W120 is the residue to notice first on this target: a broad, flat tryptophan in a loop, with the positive R119 just before it and the negative E121 just after. Close by are three tyrosines (Y55, Y68 and Y70) and the greasy I107, while R106 adds a second positive charge. The target is a Mei2-like C-terminal RNA recognition motif domain-containing protein from Blastocystis. The binder is a 63-residue minibinder built mainly from short helices. Every structure and every binding outcome below is computed; none has been measured.

Target sequence: MMKNAEQYVIDPRKVESNEDPRQFLMIRNIPNSISQEELLSILETYVQGEIEFLYLPIDKVTSCNLGYGYVSLLNCSSVLKLYNAMHKKRWPKSSSLKLCDIVYARIQGHRDYVKMCDRWEIMNESPALQPIFFKKVEKEKNGVKQVLMVRSSFKELRKRHP

Starting binder sequence: MRRPPYTDEEVDELLAIFDPAFAEKWESGEEPPTDEEIAEAVSKFRWFPGPDAARALERRLRR

This is the structural model for those sequences.
Amino acid sequence: MMKNAEQYVIDPRKVESNEDPRQFLMIRNIPNSISQEELLSILETYVQGEIEFLYLPIDKVTSCNLGYGYVSLLNCSSVLKLYNAMHKKRWPKSSSLKLCDIVYARIQGHRDYVKMCDRWEIMNESPALQPIFFKKVEKEKNGVKQVLMVRSSFKELRKRHP
Amino acid sequence: MRRPPYTDEEVDELLAIFDPAFAEKWESGEEPPTDEEIAEAVSKFRWFPGPDAARALERRLRR
């Protein structure tokens, strides 16, 4: 039925029209030498201030990533921006021939990433093995409210959910 | 004050994140995983996200 891999393929037309509201993405074919901080830097080239959550699993022994990671974006326009910039294209600053592959993640609807990660045993380990968290910041410019995401920490955000 | 056991829903969520290829196969239901596939997934889970999750996954998959 609709449980095959096709349901996670991003259709940019449906993103643009807001017909597909999913914002939690899986990024695949990541060169194994790219660190989570490097991945964040790459993504921020296209979607600075629009990232809600970033997680790149890292092998503790080799310190290399596992080839896939997760990013949640603020809105559908952010999804479209990232998709158009990176999907099926070579990774910047890498000699790898891999092409970035972006799909919807198999889980959706979790906007409380503190709750999502609270049970993850890696949250008791080095921060370098943990996701990068963000908090919403509202600012006003000429009377217009704008929302953007600023990097935070699990410990800071956890205080808001005792 | 011990953490409660993982629920089936929590295990499925962890599987989707930490072993998405296995999650895809499991969700399809077309082929049940072999004993070897289960053992491999459980072994991976001991590292990511950890031993408690690996035990919960094994119980989930061998039910």

Each step tries one or more replacements in the current lead, which at first is the starting binder. A variant becomes the new lead only if it is predicted to bind better.

What happens to predicted affinity for the target when F45L is introduced into the binder? F45 sits in helix 3 and has no steady contact with the target.

Result: Affinity is predicted to rise, by a plain margin, and L45 is carried forward. L45 has no steady target contact either. Elsewhere, binder E27 gains a hydrogen bond to target Y8 and D52 a salt bridge with R119, while Y6 and E10 each lose a polar contact with R119. This mixed exchange doesn't explain the gain; a subtle change in the binder's own packing is possible.

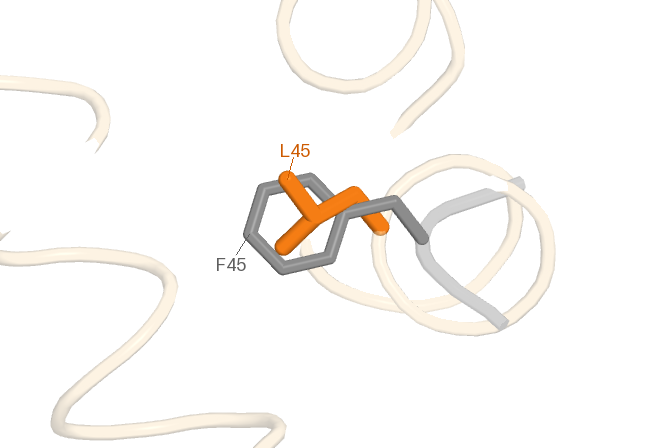
Close-up of F45L, old side chain gray and new one orange, with no target residue close enough to be drawn in blue. In every panel, a dashed line is a polar contact in that particular model; the text follows the consensus of the predictions, so the two can differ.

Does combining F18M with F48K sacrifice predicted binding strength? In helix 1, F18 lies against target Y55 and W120, and its backbone hydrogen-bonds to Y68. In helix 3, F48 rests on I58 and L66.

Result: Yes, much of the predicted strength is sacrificed, and the current lead stays. The model no longer settles on a placement for the binder. Both replacements remove an aromatic ring, and K48 would also put a charge beside greasy residues, a likely cost. The pair can't be separated.

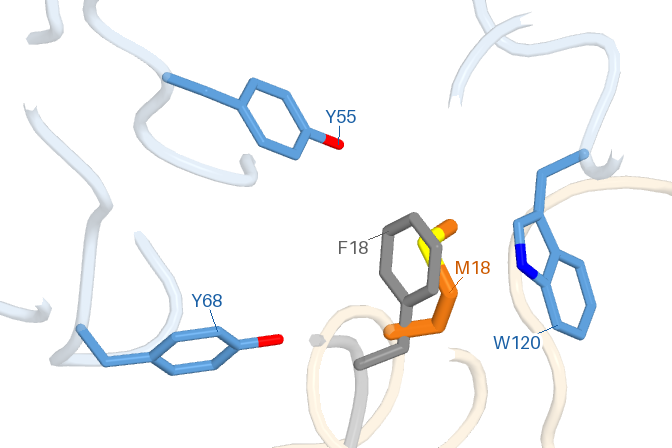
Close-up of F18M, with target residues Y55, Y68 and W120.

Compared with the current lead, is the version carrying I17Y and E27Y predicted to bind better? I17, in helix 1, touches Y70, I107 and W120 and hydrogen-bonds to Y70 through its backbone. E27, in helix 2, hydrogen-bonds to Y8 and forms a salt bridge with R106.

Result: No, binding is predicted to decline badly, so neither replacement is kept. No dependable pose emerges. Tyrosine is bulkier than isoleucine, and at position 27 it lacks the negative charge that pairs with R106; either change may matter.

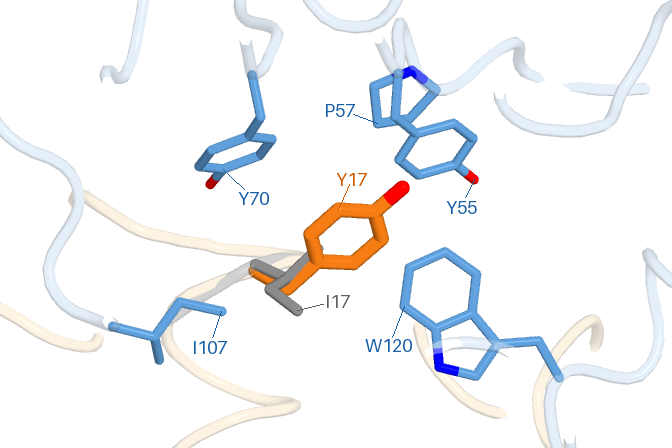
Close-up of I17Y laid onto the earlier design's pose, with target residues Y55, Y70, I107 and W120 among those drawn.

What do R3I and E30A, made together, do to predicted binding? R3, in the binder's first loop, lies along target R119 despite their like charges. E30, in a later loop, has no steady target contact.

Result: They are predicted to weaken it greatly, and the lead is unchanged. The binder loses its defined position. The listed contacts don't explain why, since removing a charge near R119 might have been expected to help.

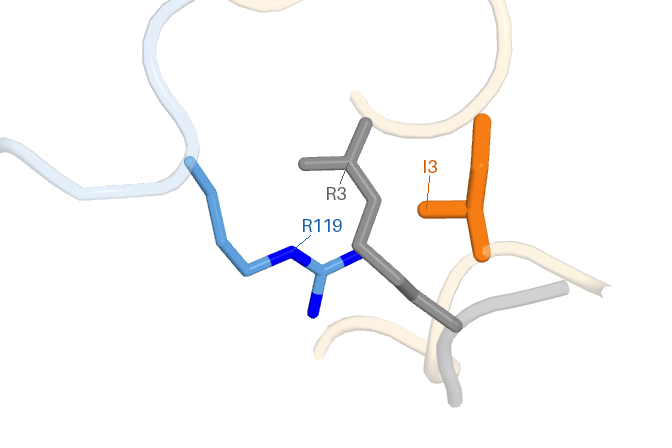
Close-up of R3I laid onto the earlier design's pose, with target residue R119.

If F48S and P49R were the only differences from the current lead, would predicted binding remain the same? F48 covers I58 and L66. Its neighbor P49 touches W120 and shares a backbone-to-backbone hydrogen bond with E121.

Result: No, it would decrease sharply, by prediction, and both replacements are dropped. The modelled complex is no longer well defined. Serine is small and polar, so it probably can't cover the greasy patch as phenylalanine does, though P49R may share the blame.

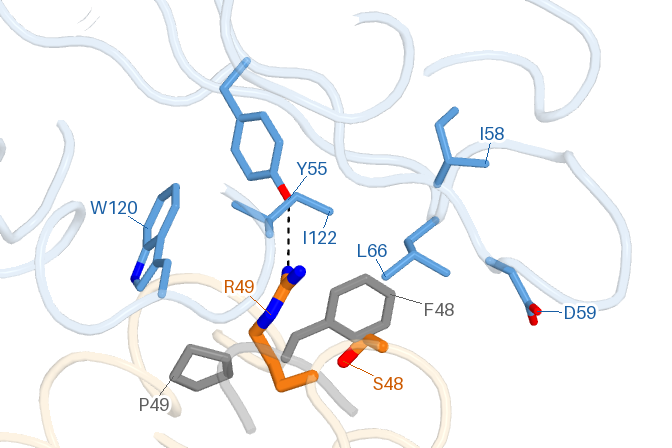
Close-up of F48S and P49R, with target residues including I58, L66, W120 and I122.

Do D19E and E24M together improve complementarity at the interface? D19, in a loop, only grazes Y68. E24, in helix 2, lies against target R106 and forms a salt bridge with it.

Result: No, binding is predicted to worsen greatly, and the lead stands. The binder has no reliable placement. Methionine carries no charge to answer R106, which is the likelier loss, since D19E keeps its charge.

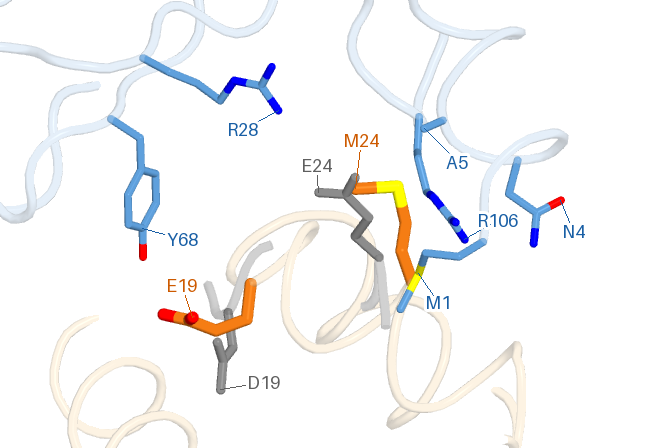
Close-up of D19E and E24M, with target residues including Y68 and R106.

What happens to predicted affinity when R3W and E30G are introduced? R3 still rests along R119, and E30 still has no steady contact with the target.

Result: Affinity is predicted to fall steeply, and neither replacement is adopted. Once more the pose is lost. A large aromatic side chain does no better here than the isoleucine tried earlier. Both lack arginine's charge, but E30 changed each time too.

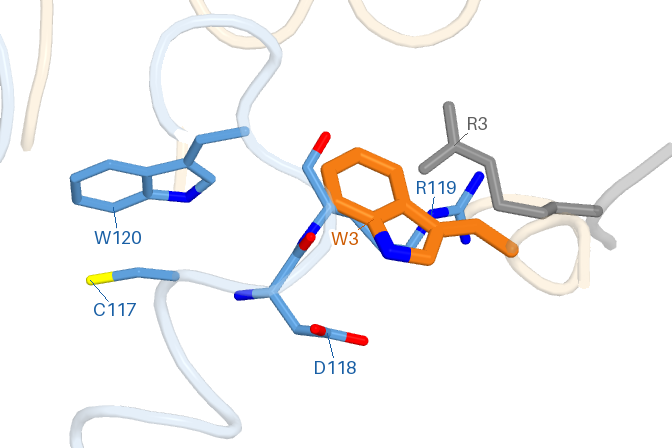
Close-up of R3W laid onto the earlier design's pose, with target residues C117, D118, R119 and W120.

Does F18H, on its own, sacrifice predicted binding strength? F18 lies against Y55 and W120, with its backbone bonded to Y68.

Result: Yes, a large loss is predicted, and F18 remains in the lead. Yet H18 keeps all those contacts and adds a hydrogen bond to Y55. The losses are in helix 2, where E24 no longer meets R106 and E27 no longer bonds to Y8. Weaker pairing with R106 may outweigh the local gain.

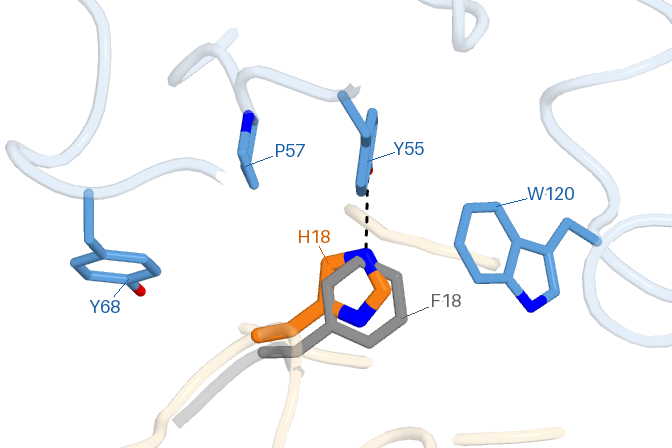
Close-up of F18H, with target residues Y55, P57, Y68 and W120.

Compared with the current lead, is the Y6F version predicted to bind better? Y6, in the first loop, lies against target R119, and in this lead its hydroxyl makes no listed hydrogen bond.

Result: Yes, binding is predicted to improve plainly, and F6 joins the lead. F6 still lies against R119. Binder I17 now reaches Y55 and F48 reaches P57, though D52 loses its salt bridge with R119. The ring seems to be the useful part of this side chain, with the hydroxyl dispensable.

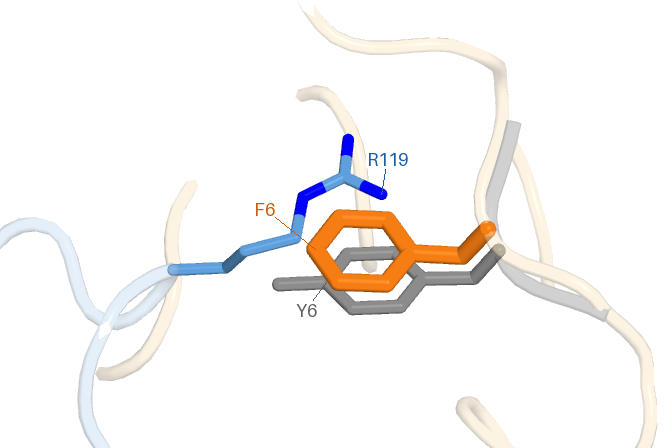
Close-up of Y6F, with target residue R119.

What does E24K do to predicted binding? E24 sits against target R106.

Result: It is predicted to weaken binding severely, so E24 stays. The model offers no trustworthy pose. Lysine sets a positive charge facing a positive charge, and repulsion is the likely reason.

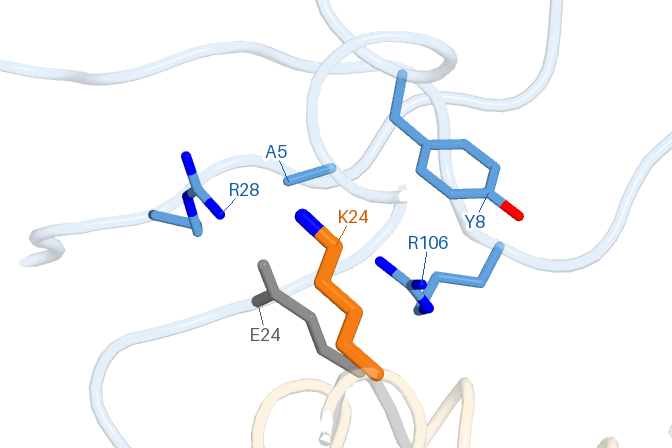
Close-up of E24K laid onto the earlier design's pose, with target residues A5, Y8, R28 and R106.

If A23Q were the only difference from the current lead, would predicted binding remain the same? A23, in helix 2, makes only slight contact with R106.

Result: No, it would decrease by a wide margin, by prediction, and A23 is retained. Q23 touches R106 just as lightly, but nearby E27 loses its contacts with N4 and Y8. The longer side chain may disturb how this helix sits.

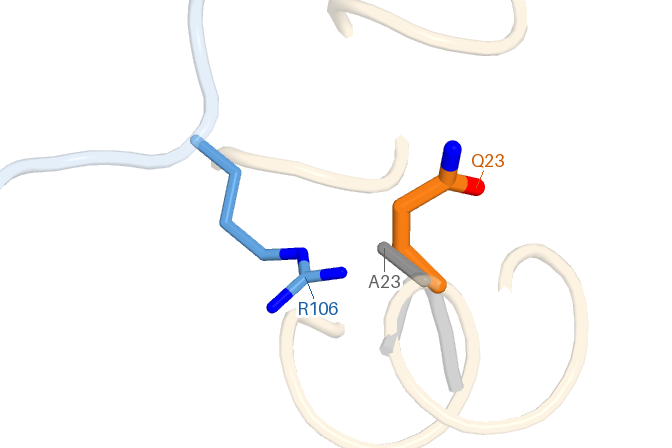
Close-up of A23Q, with target residue R106.

Does F18H improve complementarity now that the lead carries F6? F18 has the same partners as before: Y55, W120 and, through its backbone, Y68.

Result: No, binding is again predicted to worsen greatly, and the lead is kept. H18 holds the same contacts, this time without a hydrogen bond to Y55. E27 loses N4 and Y8, and D52 comes close to E121, which has the same charge. Those changes may account for the drop.

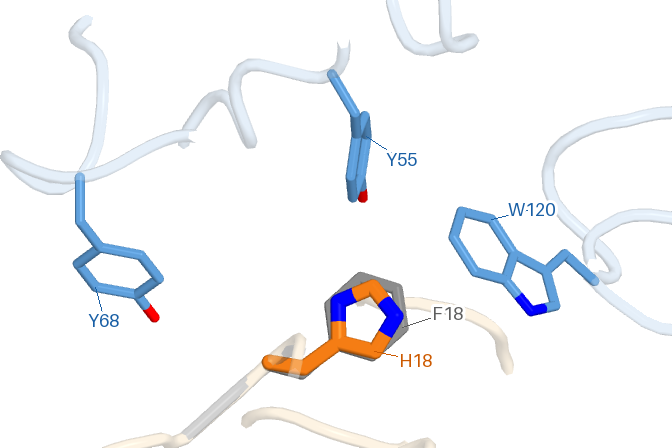
Close-up of F18H in the lead carrying F6, with target residues Y55, Y68 and W120.

What happens to predicted affinity when E13Q accompanies F18H? E13, in helix 1, lies against I107, and F18 keeps its usual place by Y55 and W120.

Result: Affinity is predicted to fall heavily, and both replacements are rejected. The pose is no longer certain. Since F18H alone already falls short in this lead, the effect of E13Q can't be read from this pair.

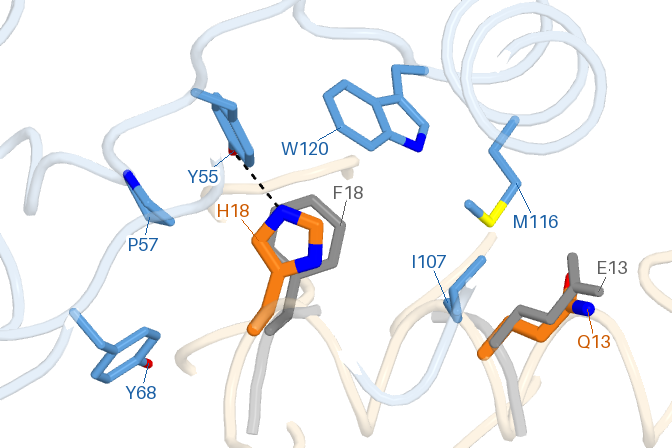
Close-up of E13Q and F18H, with target residues including Y55, I107 and W120.

Does R3M, with E30 left alone, sacrifice predicted binding strength? R3 lies along R119.

Result: Yes, and the predicted loss is large, so R3 stays. The placement dissolves here too. Methionine is long and flexible like arginine but uncharged, which suggests that the positive charge matters, even though the contacts in this lead show no partner for it.

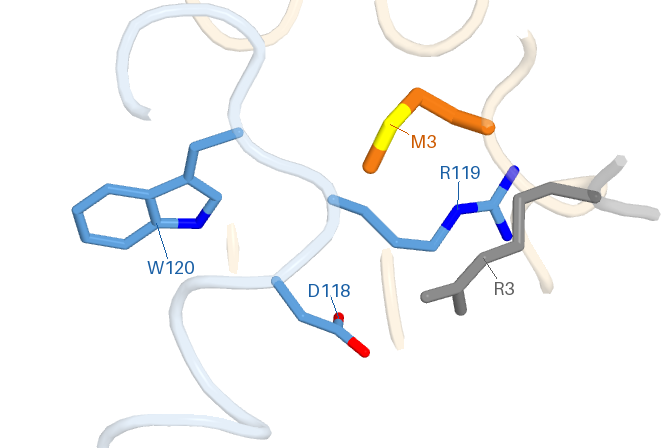
Close-up of R3M laid onto the earlier design's pose, with target residues D118, R119 and W120.

Compared with the current lead, is the P20F version predicted to bind better? P20, in helix 2, fits against target M26 and Y68.

Result: No, binding is predicted to decline strongly, and P20 is kept. No stable arrangement is found. Phenylalanine is greasy too, so its greater size is the likelier problem.

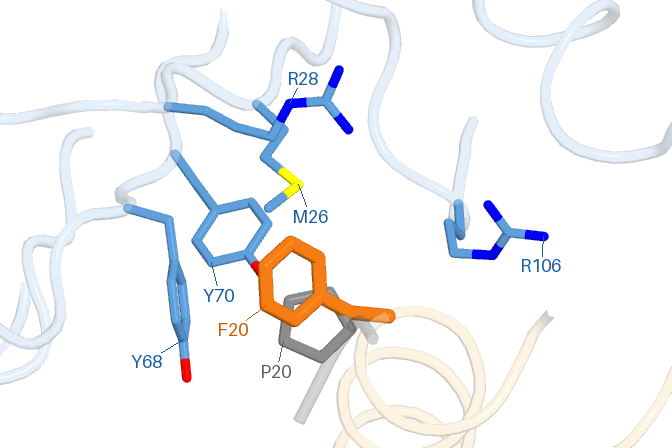
Close-up of P20F laid onto the earlier design's pose, with target residues including M26, Y68 and R106.

What do P4L and P20E together do to predicted binding? P4, in the first loop, hydrogen-bonds to R119 through its backbone, and P20 touches M26 and Y68.

Result: They are predicted to weaken it drastically, and the lead doesn't change. The model can't place the binder with confidence. A charged glutamate suits greasy M26 poorly, but P4L may contribute.

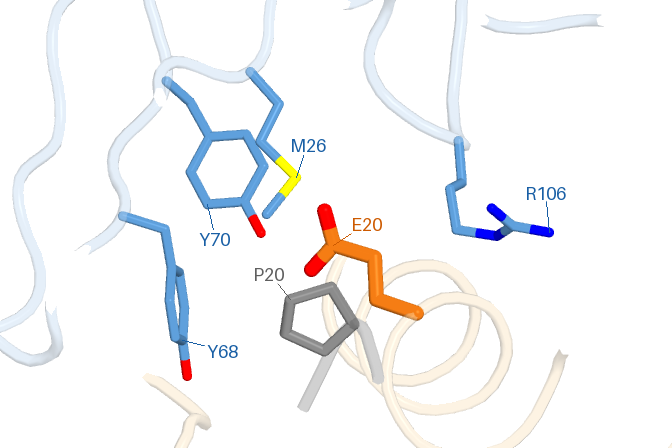
Close-up of P20E laid onto the earlier design's pose, with target residues M26, Y68, Y70 and R106.

If I17F were the only difference from the current lead, would predicted binding remain the same? I17 now touches Y55, Y70, I107 and W120, and its backbone bonds to Y70.

Result: No, it would decrease greatly, by prediction, and I17 remains. The pose is lost. Phenylalanine is as greasy as isoleucine but larger, so crowding is a reasonable inference.

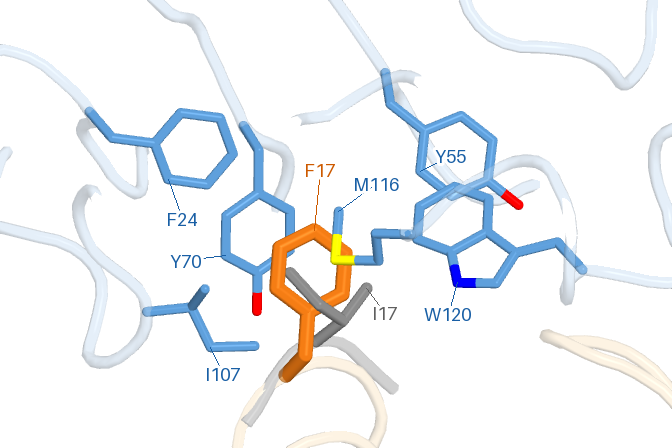
Close-up of I17F, with target residues including Y55, Y70, I107 and W120.

Does pairing F18H with P49N improve complementarity? F18 meets Y55 and W120, while P49 touches W120 and shares a backbone hydrogen bond with E121.

Result: Yes, binding is predicted to improve plainly, and both replacements enter the lead. H18 keeps the contacts F18 had and hydrogen-bonds to Y55. N49 makes only light contact with R119, W120 and E121, but K44 gains a hydrogen bond to Y68 and F48 reaches I122. F18H alone falls short twice, so the company of P49N appears to matter; P49N alone is untested.

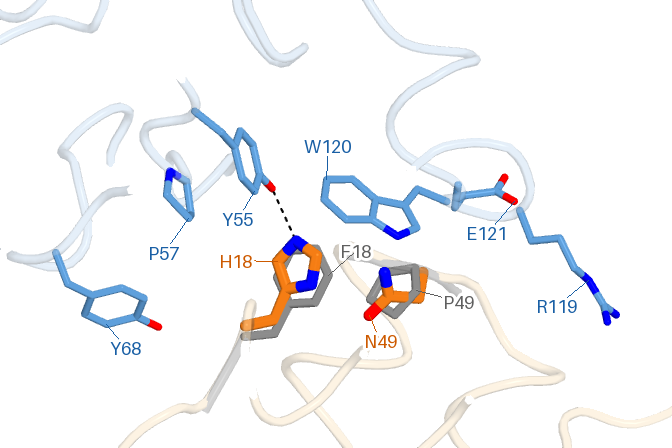
Close-up of F18H and P49N, with target residues including Y55, Y68, W120 and E121.

What happens to predicted affinity when E13D and I17A are introduced? E13 makes slight contact with I107, and I17 touches F24, Y55, Y70, I107 and W120.

Result: Affinity is predicted to fall far, and the lead survives. D13 rests against I107, but A17 keeps only its backbone bond to Y70, and K44 loses its bond to Y68. Alanine is probably too small to fill isoleucine's place.

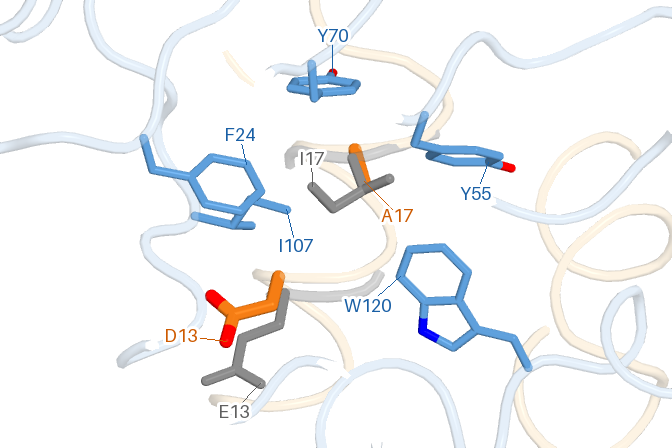
Close-up of E13D and I17A, with target residues F24, Y55, Y70, I107 and W120.

The overall best is therefore the lead carrying Y6F, F18H, F45L and P49N, predicted to bind far better than the starting binder.

Final binder sequence: MRRPPFTDEEVDELLAIHDPAFAEKWESGEEPPTDEEIAEAVSKLRWFNGPDAARALERRLRR

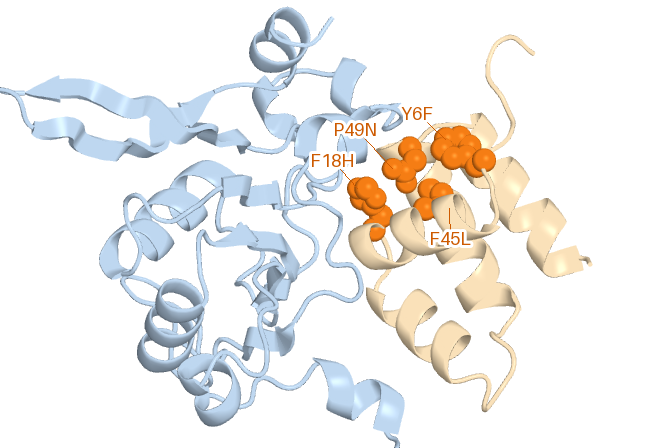
The whole final complex, target pale blue and binder pale orange, with the side chains that differ from the start as orange spheres.

What does this target want from a binder? The predictions favor a medium-sized greasy side chain at position 17, among Y55, Y70, I107 and W120: phenylalanine falls short alone, and tyrosine and alanine do so in pairs. Position 18 seems to favor an aromatic ring beside Y55 and W120, with histidine favored only alongside N49. Position 20 favors compact proline against M26 and Y68. Position 48 probably needs a greasy ring over I58 and L66, though its replacements were always paired with others.

Charge matters at the edges. Position 24 favors a negative side chain facing R106, and lysine there is best avoided. Position 3 favors arginine; in the final model it forms a salt bridge with target D118, a plausible reason that uncharged replacements fare poorly. Position 6 favors a plain aromatic ring against R119. Small A23 is worth keeping, and L45 is favored for reasons the contacts don't reveal. The effects of changing P4, E13 or E30 remain open, because none was tested alone.